User: The target is Drosophila large ribosomal subunit protein uL10m (mRpL10): RGKINIQRPKAPHYERARVVAVTQPKYPELPKAKSCFKTRAERTQQQQENPYNEIIAREVRNWLDHSRLVAFFHLSSITADDIFRVRVQLHKQNLHLKSYGSKIIEQAVKNTRYEAIVPLFHSNHCIVFSPDPEKTAALLRIVRRVPQMVLLGGIVEETMLSRNQLVAYAQMPGLHAVQAQLVQTLSQAPGHLIQQLQAHQNSFVQVLDVHAKNQMNEETPKST

The starting antibody Fv is: VH: EVQLVQSGAEVKKPGESLKISCKGSGYSFTSYWIGWVRQMPGKGLEWMGIIYPGDSYTRYSPSFQGQVTISADKSITTAYLQWSSLKASDTAMYYCARLDYGDYSPFDYWGQGTLVTVSS VL: DIVMTQTPLSSPVTLGQPASISCRSSQSLVHSDGNTYLSWLQQRPGQPPRLLIYKISNRFSGVPDRFSGSGAGTDFTLKISRVEAEDVGVYYCMQATQFPYTFGGGTKVEIK

Predicted starting complex, target first:
Amino acid sequence: RGKINIQRPKAPHYERARVVAVTQPKYPELPKAKSCFKTRAERTQQQQENPYNEIIAREVRNWLDHSRLVAFFHLSSITADDIFRVRVQLHKQNLHLKSYGSKIIEQAVKNTRYEAIVPLFHSNHCIVFSPDPEKTAALLRIVRRVPQMVLLGGIVEETMLSRNQLVAYAQMPGLHAVQAQLVQTLSQAPGHLIQQLQAHQNSFVQVLDVHAKNQMNEETPKST
Amino acid sequence: EVQLVQSGAEVKKPGESLKISCKGSGYSFTSYWIGWVRQMPGKGLEWMGIIYPGDSYTRYSPSFQGQVTISADKSITTAYLQWSSLKASDTAMYYCARLDYGDYSPFDYWGQGTLVTVSS
Amino acid sequence: DIVMTQTPLSSPVTLGQPASISCRSSQSLVHSDGNTYLSWLQQRPGQPPRLLIYKISNRFSGVPDRFSGSGAGTDFTLKISRVEAEDVGVYYCMQATQFPYTFGGGTKVEIK
């Protein structure tokens, strides 16, 4: 009887038809009379009731503008205790773990050089910000022990880097020492690094698609 | 490590001006919002407004719009709540609190409170 | 304004027993970004509030695991699995989904 009743909830969609009928005015335009008669106060109030996204977007823009290192991660299901421990470890290295809604990030980066990062935020994600690009190695060391955080790529000194490029960057010393070591490295293989940097946008999209399809079960992290 | 330290208790008369402070330490002051919350004696909590010290952007609760001024001085990592003319109904405990939308923890750290008493 | 209604107003509890606090909002707290910005605060006697739970169910730093939050939409619950003497105080729910931010009226937890 219960198994047959599972089949009967499919009987003619009358509950869904009622929900769809109630919501249908949105897909077809509102009746012209209603849309034409919206008052100036109602329109102004609707715009004012959306400033919350602007508030959060200001925070995102400030982090982007003051961070020389930005790293993007896919975040799979992780407990609040585990994410808290990771956040504490990162904070000790001046690395700031943040999560923002994709619409907020899109609004924050609109009309900026960072617009290319928007596709990275179609799934559950987090971002690590730091003013210290030399902390990239510490970041990767800490998150290596956290399989729920999957590196997607990053931004270093306003240059977008793929996952592999960011890992390679992390093996370099800090900026002051990198100038000497970069001269030595470029003498041996000067061309391939530039090509890898130019290709990073396409690799972000491919990595997101593969990981999103294969590693999904999101839970909100618990704090301790 | 994160601390919000507020200025001391105030006893004032109606009509006087007042500016109370909230000094943040142990974090990047310009990267986090500061909100002000009022608690009237024996009552609950009321949100008054917020400021982003990074660019001085402010938003007020409609109930407090025009009643108070919220400001910040990022050079000394301090936020302010200010009245131009106090009323007896302003007698309350005032808290500052930090807001961080990025880790989903609004009002994660609170100041110790500043008691403001306004009486004739 | 979103009205936050807490029940009970007072919750006397025997040490070691559970406590449950309800919060109901006048409209959905689900933000357009998919998050639900509901928090729980604790105010011990003579102290400022402190954050316990954010986004319905996430414990803040240093909050014991006897505190848990649950709920969805308009109905939310804070549970204390075993009440201890240090848990005495007033508990507030708070929404940060839209301006103005609003608080529940508070629930006083006391030891019998």

How does it sit?

Model: All structures and binding effects here are computed predictions, not measurements. Numbering runs sequentially along each chain.

The heavy-chain loops cover a helical stretch containing target Ile55, Arg58, Glu59, Asn62 and Trp63, with CDR-H3 also reaching target Arg87, Lys98 and Ser99. Light-chain aromatic residues surround target Tyr52.

User: What does heavy-chain p.Ser105Leu do?

Model: This CDR-H3 serine has no lasting target contact. The trial ranks about level, so the start remains the working design. Leucine finds no partner either, which may explain the tie.

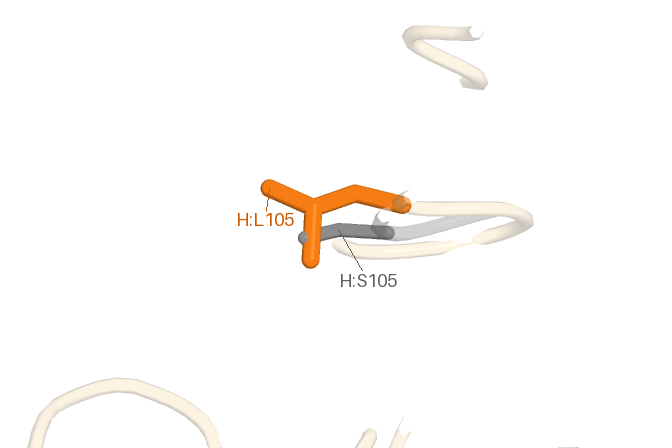
Heavy-chain p.Ser105Leu, old side chain gray and new orange, with no target residue (blue in close-ups) near enough to draw. Only one of the repeated predictions is pictured each time, with dashes for its possible hydrogen bonds; only those that persist from model to model count as bonds in the text.

User: And heavy-chain p.Arg59Lys + p.Ser105Glu?

Model: The CDR-H2 arginine rests against target Pro51, while the serine is free. The pair ranks lower and is dropped. No reliable pose emerges to explain why.

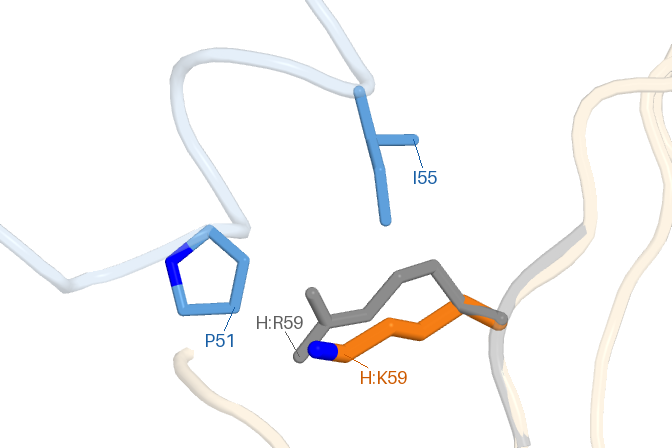
Heavy-chain p.Arg59Lys with target Pro51 and Ile55.

User: Heavy-chain p.Ser105Glu + light-chain p.Lys55Glu?

Model: Neither the serine nor the CDR-L2 lysine steadily touches the target. Predicted binding is far weaker, with no dependable pose. Added negative charge is a possible cause.

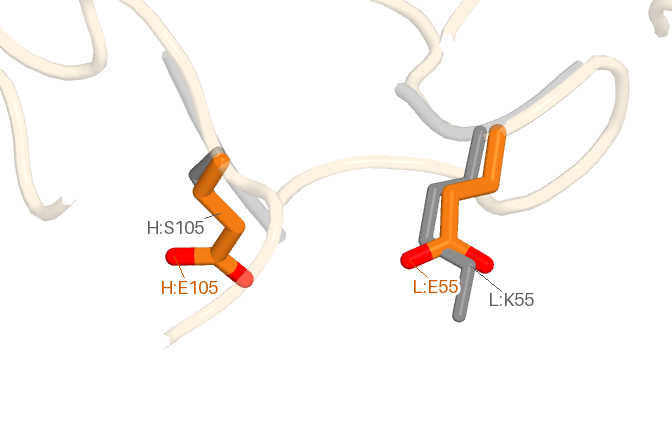
Heavy-chain p.Ser105Glu + light-chain p.Lys55Glu.

User: Heavy-chain p.Tyr104Trp + p.Ser105Glu?

Model: The tyrosine lies against target Ser99 and hydrogen-bonds to its backbone. This scores far below the working design. Placement is uncertain, so the effects of bulk and charge cannot be separated.

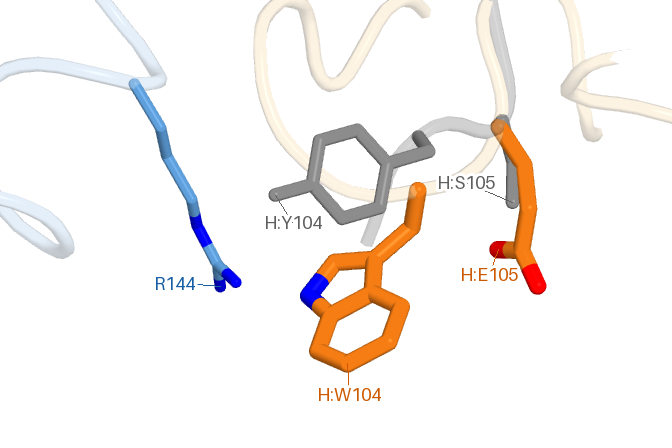
Heavy-chain p.Tyr104Trp + p.Ser105Glu with target Arg144.

User: What about heavy-chain p.Asp100Ser + p.Ser105Glu?

Model: The CDR-H3 aspartate forms a salt bridge with target Lys98 but sits near negatively charged target Glu59. The pair ranks higher and becomes the working design. The new serine hydrogen-bonds to target Glu59, and the glutamate pairs with target Arg87. Relocating an acid may suit this loop better than adding one.

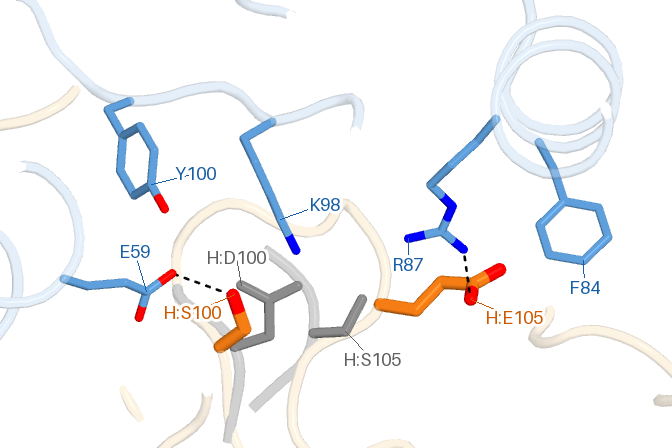
Heavy-chain p.Asp100Ser + p.Ser105Glu with target Glu59, Arg87 and Lys98.

User: Heavy-chain p.Ser100Asp + p.Tyr104Leu?

Model: The serine bonds to target Glu59, and the tyrosine touches target Ser99. These substitutions are expected to hurt badly. No pose is reliable, though restoring the acid while heavy-chain Glu105 remains may contribute.

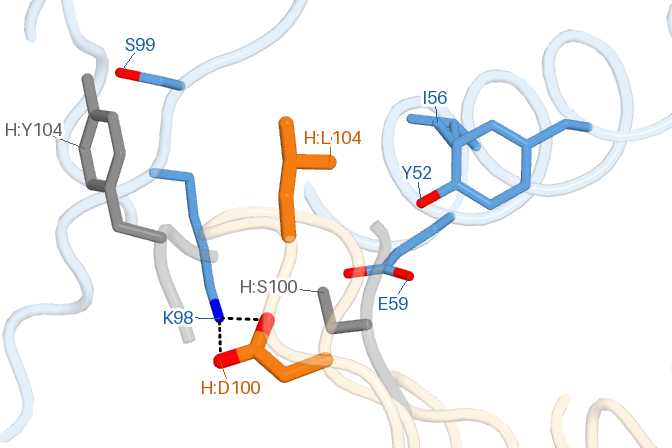
Heavy-chain p.Ser100Asp + p.Tyr104Leu with target Glu59, Lys98 and Ser99.

User: Heavy-chain p.Ser100Asp + light-chain p.Gln98Arg?

Model: The serine has its bond to target Glu59, while the CDR-L3 glutamine grazes target Tyr52. The trial ranks far lower, without a settled pose. The same two heavy-chain acids may again be responsible.

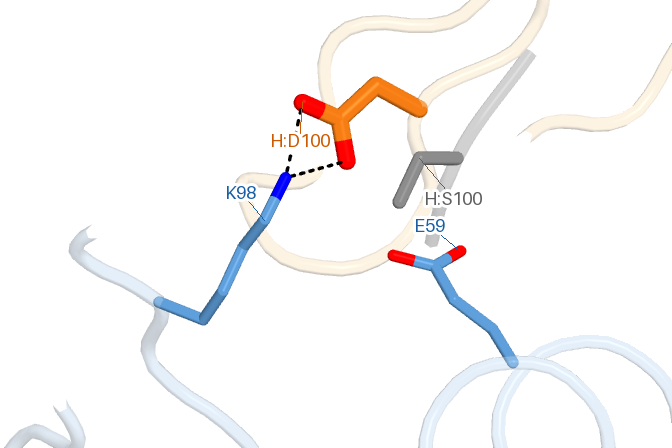
Heavy-chain p.Ser100Asp with target Glu59 and Lys98.

User: Heavy-chain p.Ser100Asp + p.Glu105Tyr + light-chain p.Asp33Tyr?

Model: The serine and glutamate engage target Glu59 and Arg87, and the CDR-L1 aspartate brushes target Gly101 and Ile104. Predicted binding is weaker, so the working design stands. Heavy-chain Tyr105 meets target Phe84, and light-chain Tyr33 hydrogen-bonds to target Asn50 and Asn53. However, other light-chain contacts with target Tyr52 disappear, perhaps outweighing those gains.

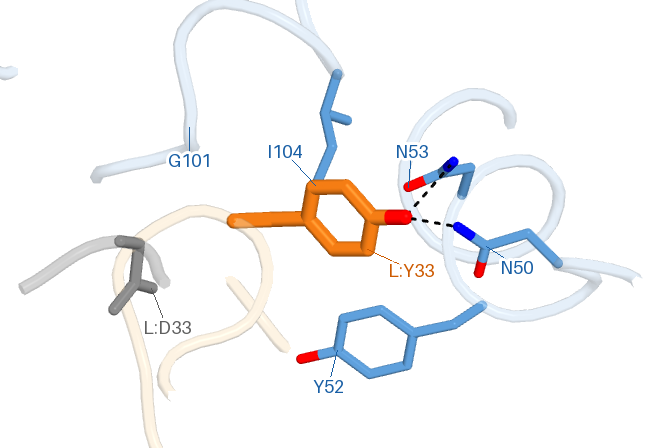
Light-chain p.Asp33Tyr with target Asn50, Tyr52, Asn53 and Ile104.

User: Heavy-chain p.Tyr32Gln + p.Trp33Tyr + p.Tyr101Lys + p.Asp103Glu?

Model: The aromatics collectively cover target Tyr52, Ile55, Ile56 and Arg58 and hydrogen-bond to target Glu59 and Lys98. The aspartate pairs with target Arg87 and Lys98. The variant scores far below the working design and cannot be placed reliably. Lost aromatic packing is plausible, but no substitution is isolated.

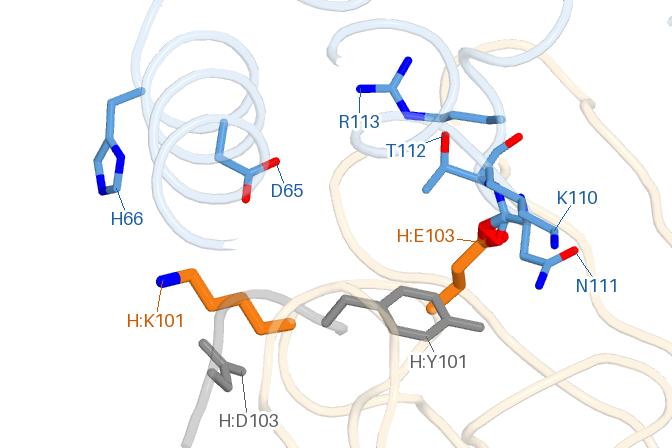
Heavy-chain p.Tyr101Lys + p.Asp103Glu with target Asp65, His66 and Arg113.

User: Heavy-chain p.Ser31His + p.Gly54Ser + p.Glu105Phe + p.Pro106Gly + light-chain p.Asp33Tyr?

Model: The serine touches target Trp63, the glutamate pairs with target Arg87, and the rest make little or no contact. The combination ranks higher and is carried forward. Heavy-chain His31 spans target Asn62 and Trp63, heavy-chain Ser54 hydrogen-bonds to that asparagine, and light-chain Tyr33 leans on target Lys103. The phenylalanine only skims target Ser99. Broader coverage probably helps, though the credit is shared.

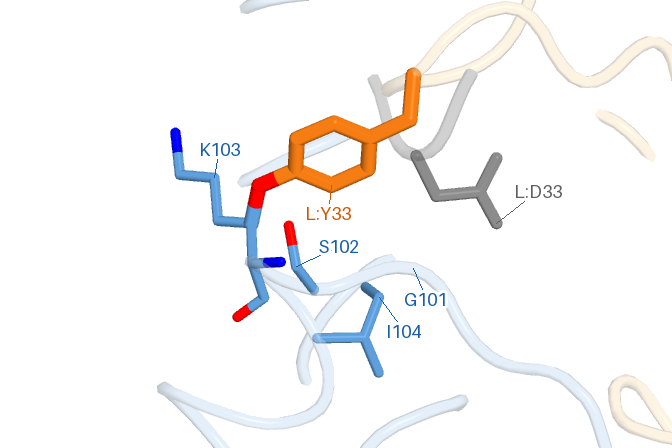
Light-chain p.Asp33Tyr with target Lys103 and Ile104.

User: Heavy-chain p.Tyr101Val + p.Tyr104Leu?

Model: The first tyrosine nestles against target Tyr52, Ile56 and Glu59, the second against target Phe84 and Arg87. Predicted binding is much weaker, with no trustworthy pose. Valine may be too short to fill the first ring's place.

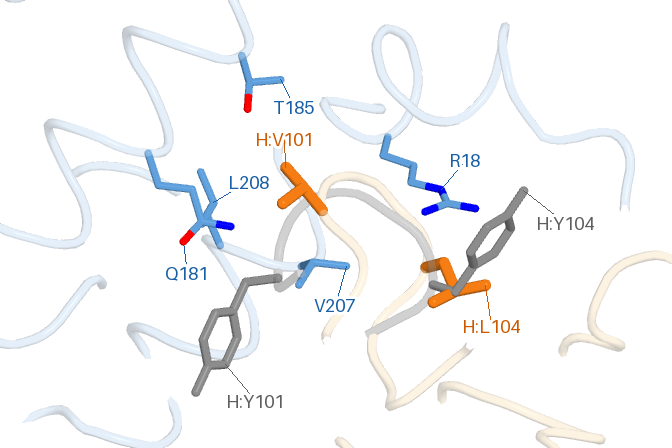
Heavy-chain p.Tyr101Val + p.Tyr104Leu with target Arg18, Gln181 and Val207.

User: Heavy-chain p.Leu99Ile + p.Ser100Asp?

Model: The leucine has no steady partner, and the serine bonds to target Glu59. This scores above the working design and replaces it. The pose shifts: aspartate regains target Lys98, despite the nearby target Glu59, and heavy-chain Phe105 settles against target Tyr52 and Ile56. The aspartate's value thus seems to depend on the surrounding loop.

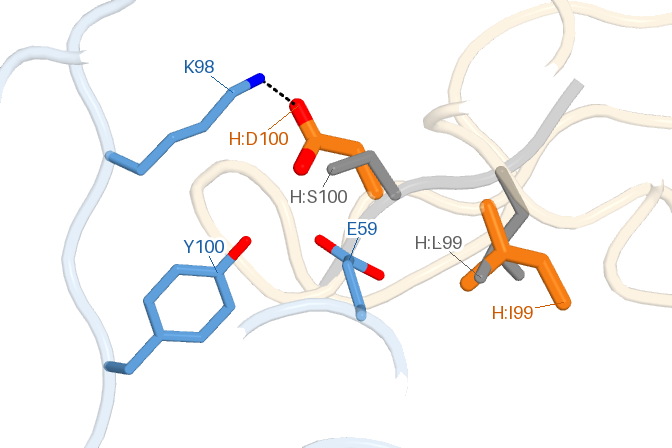
Heavy-chain p.Leu99Ile + p.Ser100Asp with target Glu59, Lys98 and Tyr100.

User: Heavy-chain p.Ile99Leu + light-chain p.Gln98Glu?

Model: The isoleucine has no lasting contact, and the glutamine grazes target Tyr52. The ranking is essentially unchanged, and neither is kept. The pose shifts, but both replacements stay peripheral, which probably limits their effect.

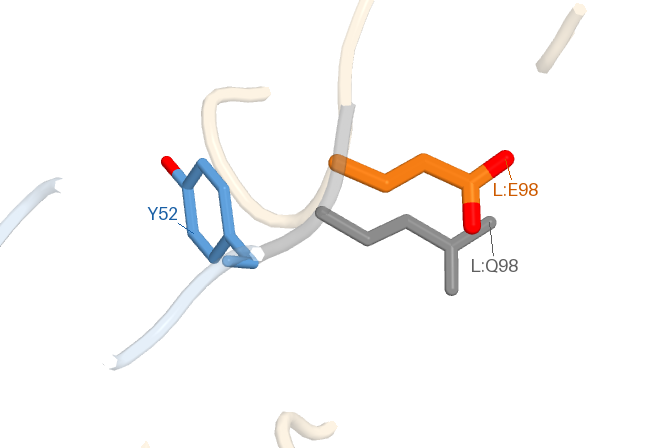
Light-chain p.Gln98Glu with target Tyr52.

User: Heavy-chain p.Tyr32His + p.Ile99Leu?

Model: The CDR-H1 tyrosine presses against target Trp63 and Lys98, hydrogen-bonding to the latter. The pair is expected to hurt and is dropped. Histidine scarcely reaches either partner. Since leucine also appears in the preceding tie, the smaller ring is the likelier cause.

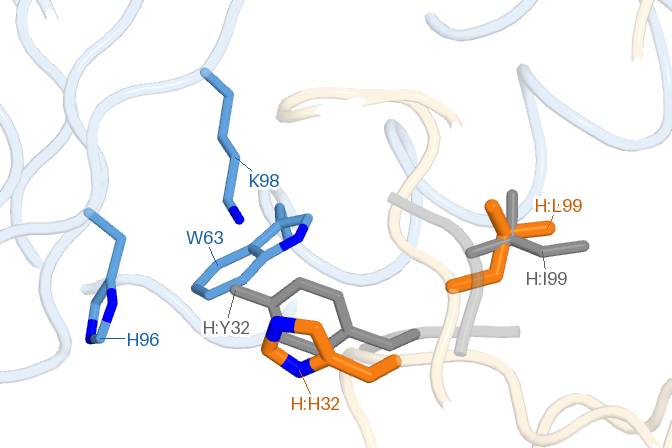
Heavy-chain p.Tyr32His + p.Ile99Leu with target Trp63, His96 and Lys98.

User: Heavy-chain p.Ser28Thr + p.Asp103Glu + p.Tyr104Thr + light-chain p.Val30Lys + p.Asn58Ser?

Model: The aspartate pairs with target Arg87, the tyrosine now only brushes target Phe84 and Arg87, and the asparagine touches target Ala80. The others lack steady partners. The set ranks slightly higher and is kept. Glutamate preserves the salt bridge, and a shifted pose brings heavy-chain Asp55 against target Arg58 and heavy-chain Arg59 against target Pro51. No single substitution clearly explains the small gain.

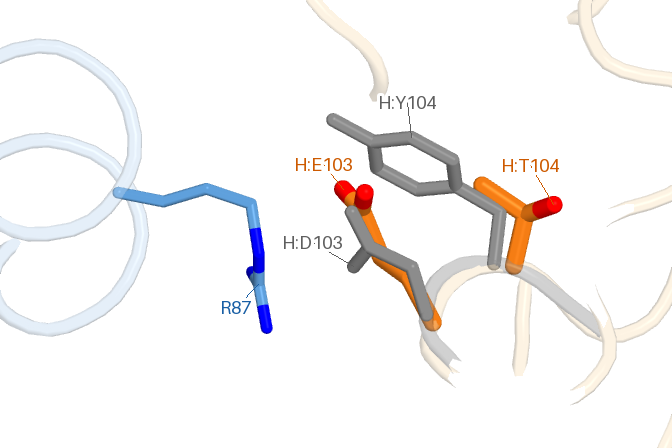
Heavy-chain p.Asp103Glu + p.Tyr104Thr with target Arg87.

User: Heavy-chain p.His31Phe + p.Tyr52Ser?

Model: Both hydrogen-bond to target Asn62. The histidine also touches target Trp63 and His66, and the CDR-H2 tyrosine covers target Arg58 and Glu59. The trial ranks far lower. Phenylalanine keeps the packing but cannot form the side-chain hydrogen bond, and serine makes no steady contact, so both may loosen the hold on the helix.

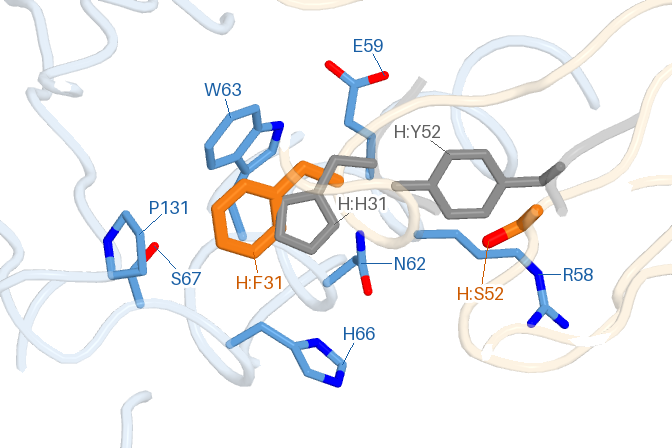
Heavy-chain p.His31Phe + p.Tyr52Ser with target Arg58, Asn62 and Trp63.

User: Which design is best overall?

Model: The working design, which ranks far higher than the start: VH: EVQLVQSGAEVKKPGESLKISCKGSGYTFTHYWIGWVRQMPGKGLEWMGIIYPSDSYTRYSPSFQGQVTISADKSITTAYLQWSSLKASDTAMYYCARIDYGETFGFDYWGQGTLVTVSS VL: DIVMTQTPLSSPVTLGQPASISCRSSQSLKHSYGNTYLSWLQQRPGQPPRLLIYKISSRFSGVPDRFSGSGAGTDFTLKISRVEAEDVGVYYCMQATQFPYTFGGGTKVEIK

It carries heavy-chain p.Ser28Thr + p.Ser31His + p.Gly54Ser + p.Leu99Ile + p.Asp103Glu + p.Tyr104Thr + p.Ser105Phe + p.Pro106Gly and light-chain p.Val30Lys + p.Asp33Tyr + p.Asn58Ser.

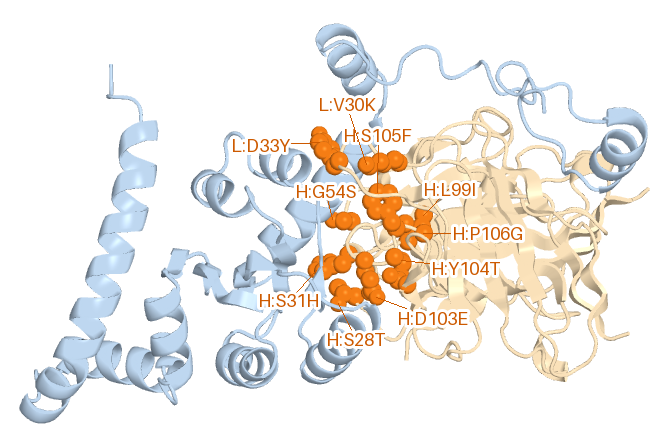
The final complex, with the target pale blue, the binder pale orange and changed side chains as orange spheres.

User: What does this target want from a binder?

Model: The predictions favor aromatic cover over target Tyr52, Ile55 and Ile56, supplied by heavy-chain Trp33, Tyr101 and Phe105 and light-chain Phe99 and Tyr101. They favor hydrogen-bonding side chains at heavy-chain 31, 52 and 54 around target Asn62, and a tyrosine at heavy-chain 32 reaching target Trp63 and Lys98. Acids at heavy-chain 100 and 103 complement target Lys98 and Arg87.

They disfavor combining heavy-chain Asp100 with Glu105, loosening the light-chain hold on target Tyr52, and shrinking the aromatics at heavy-chain 32, 33, 52 or 101, although each warning rests on combined substitutions.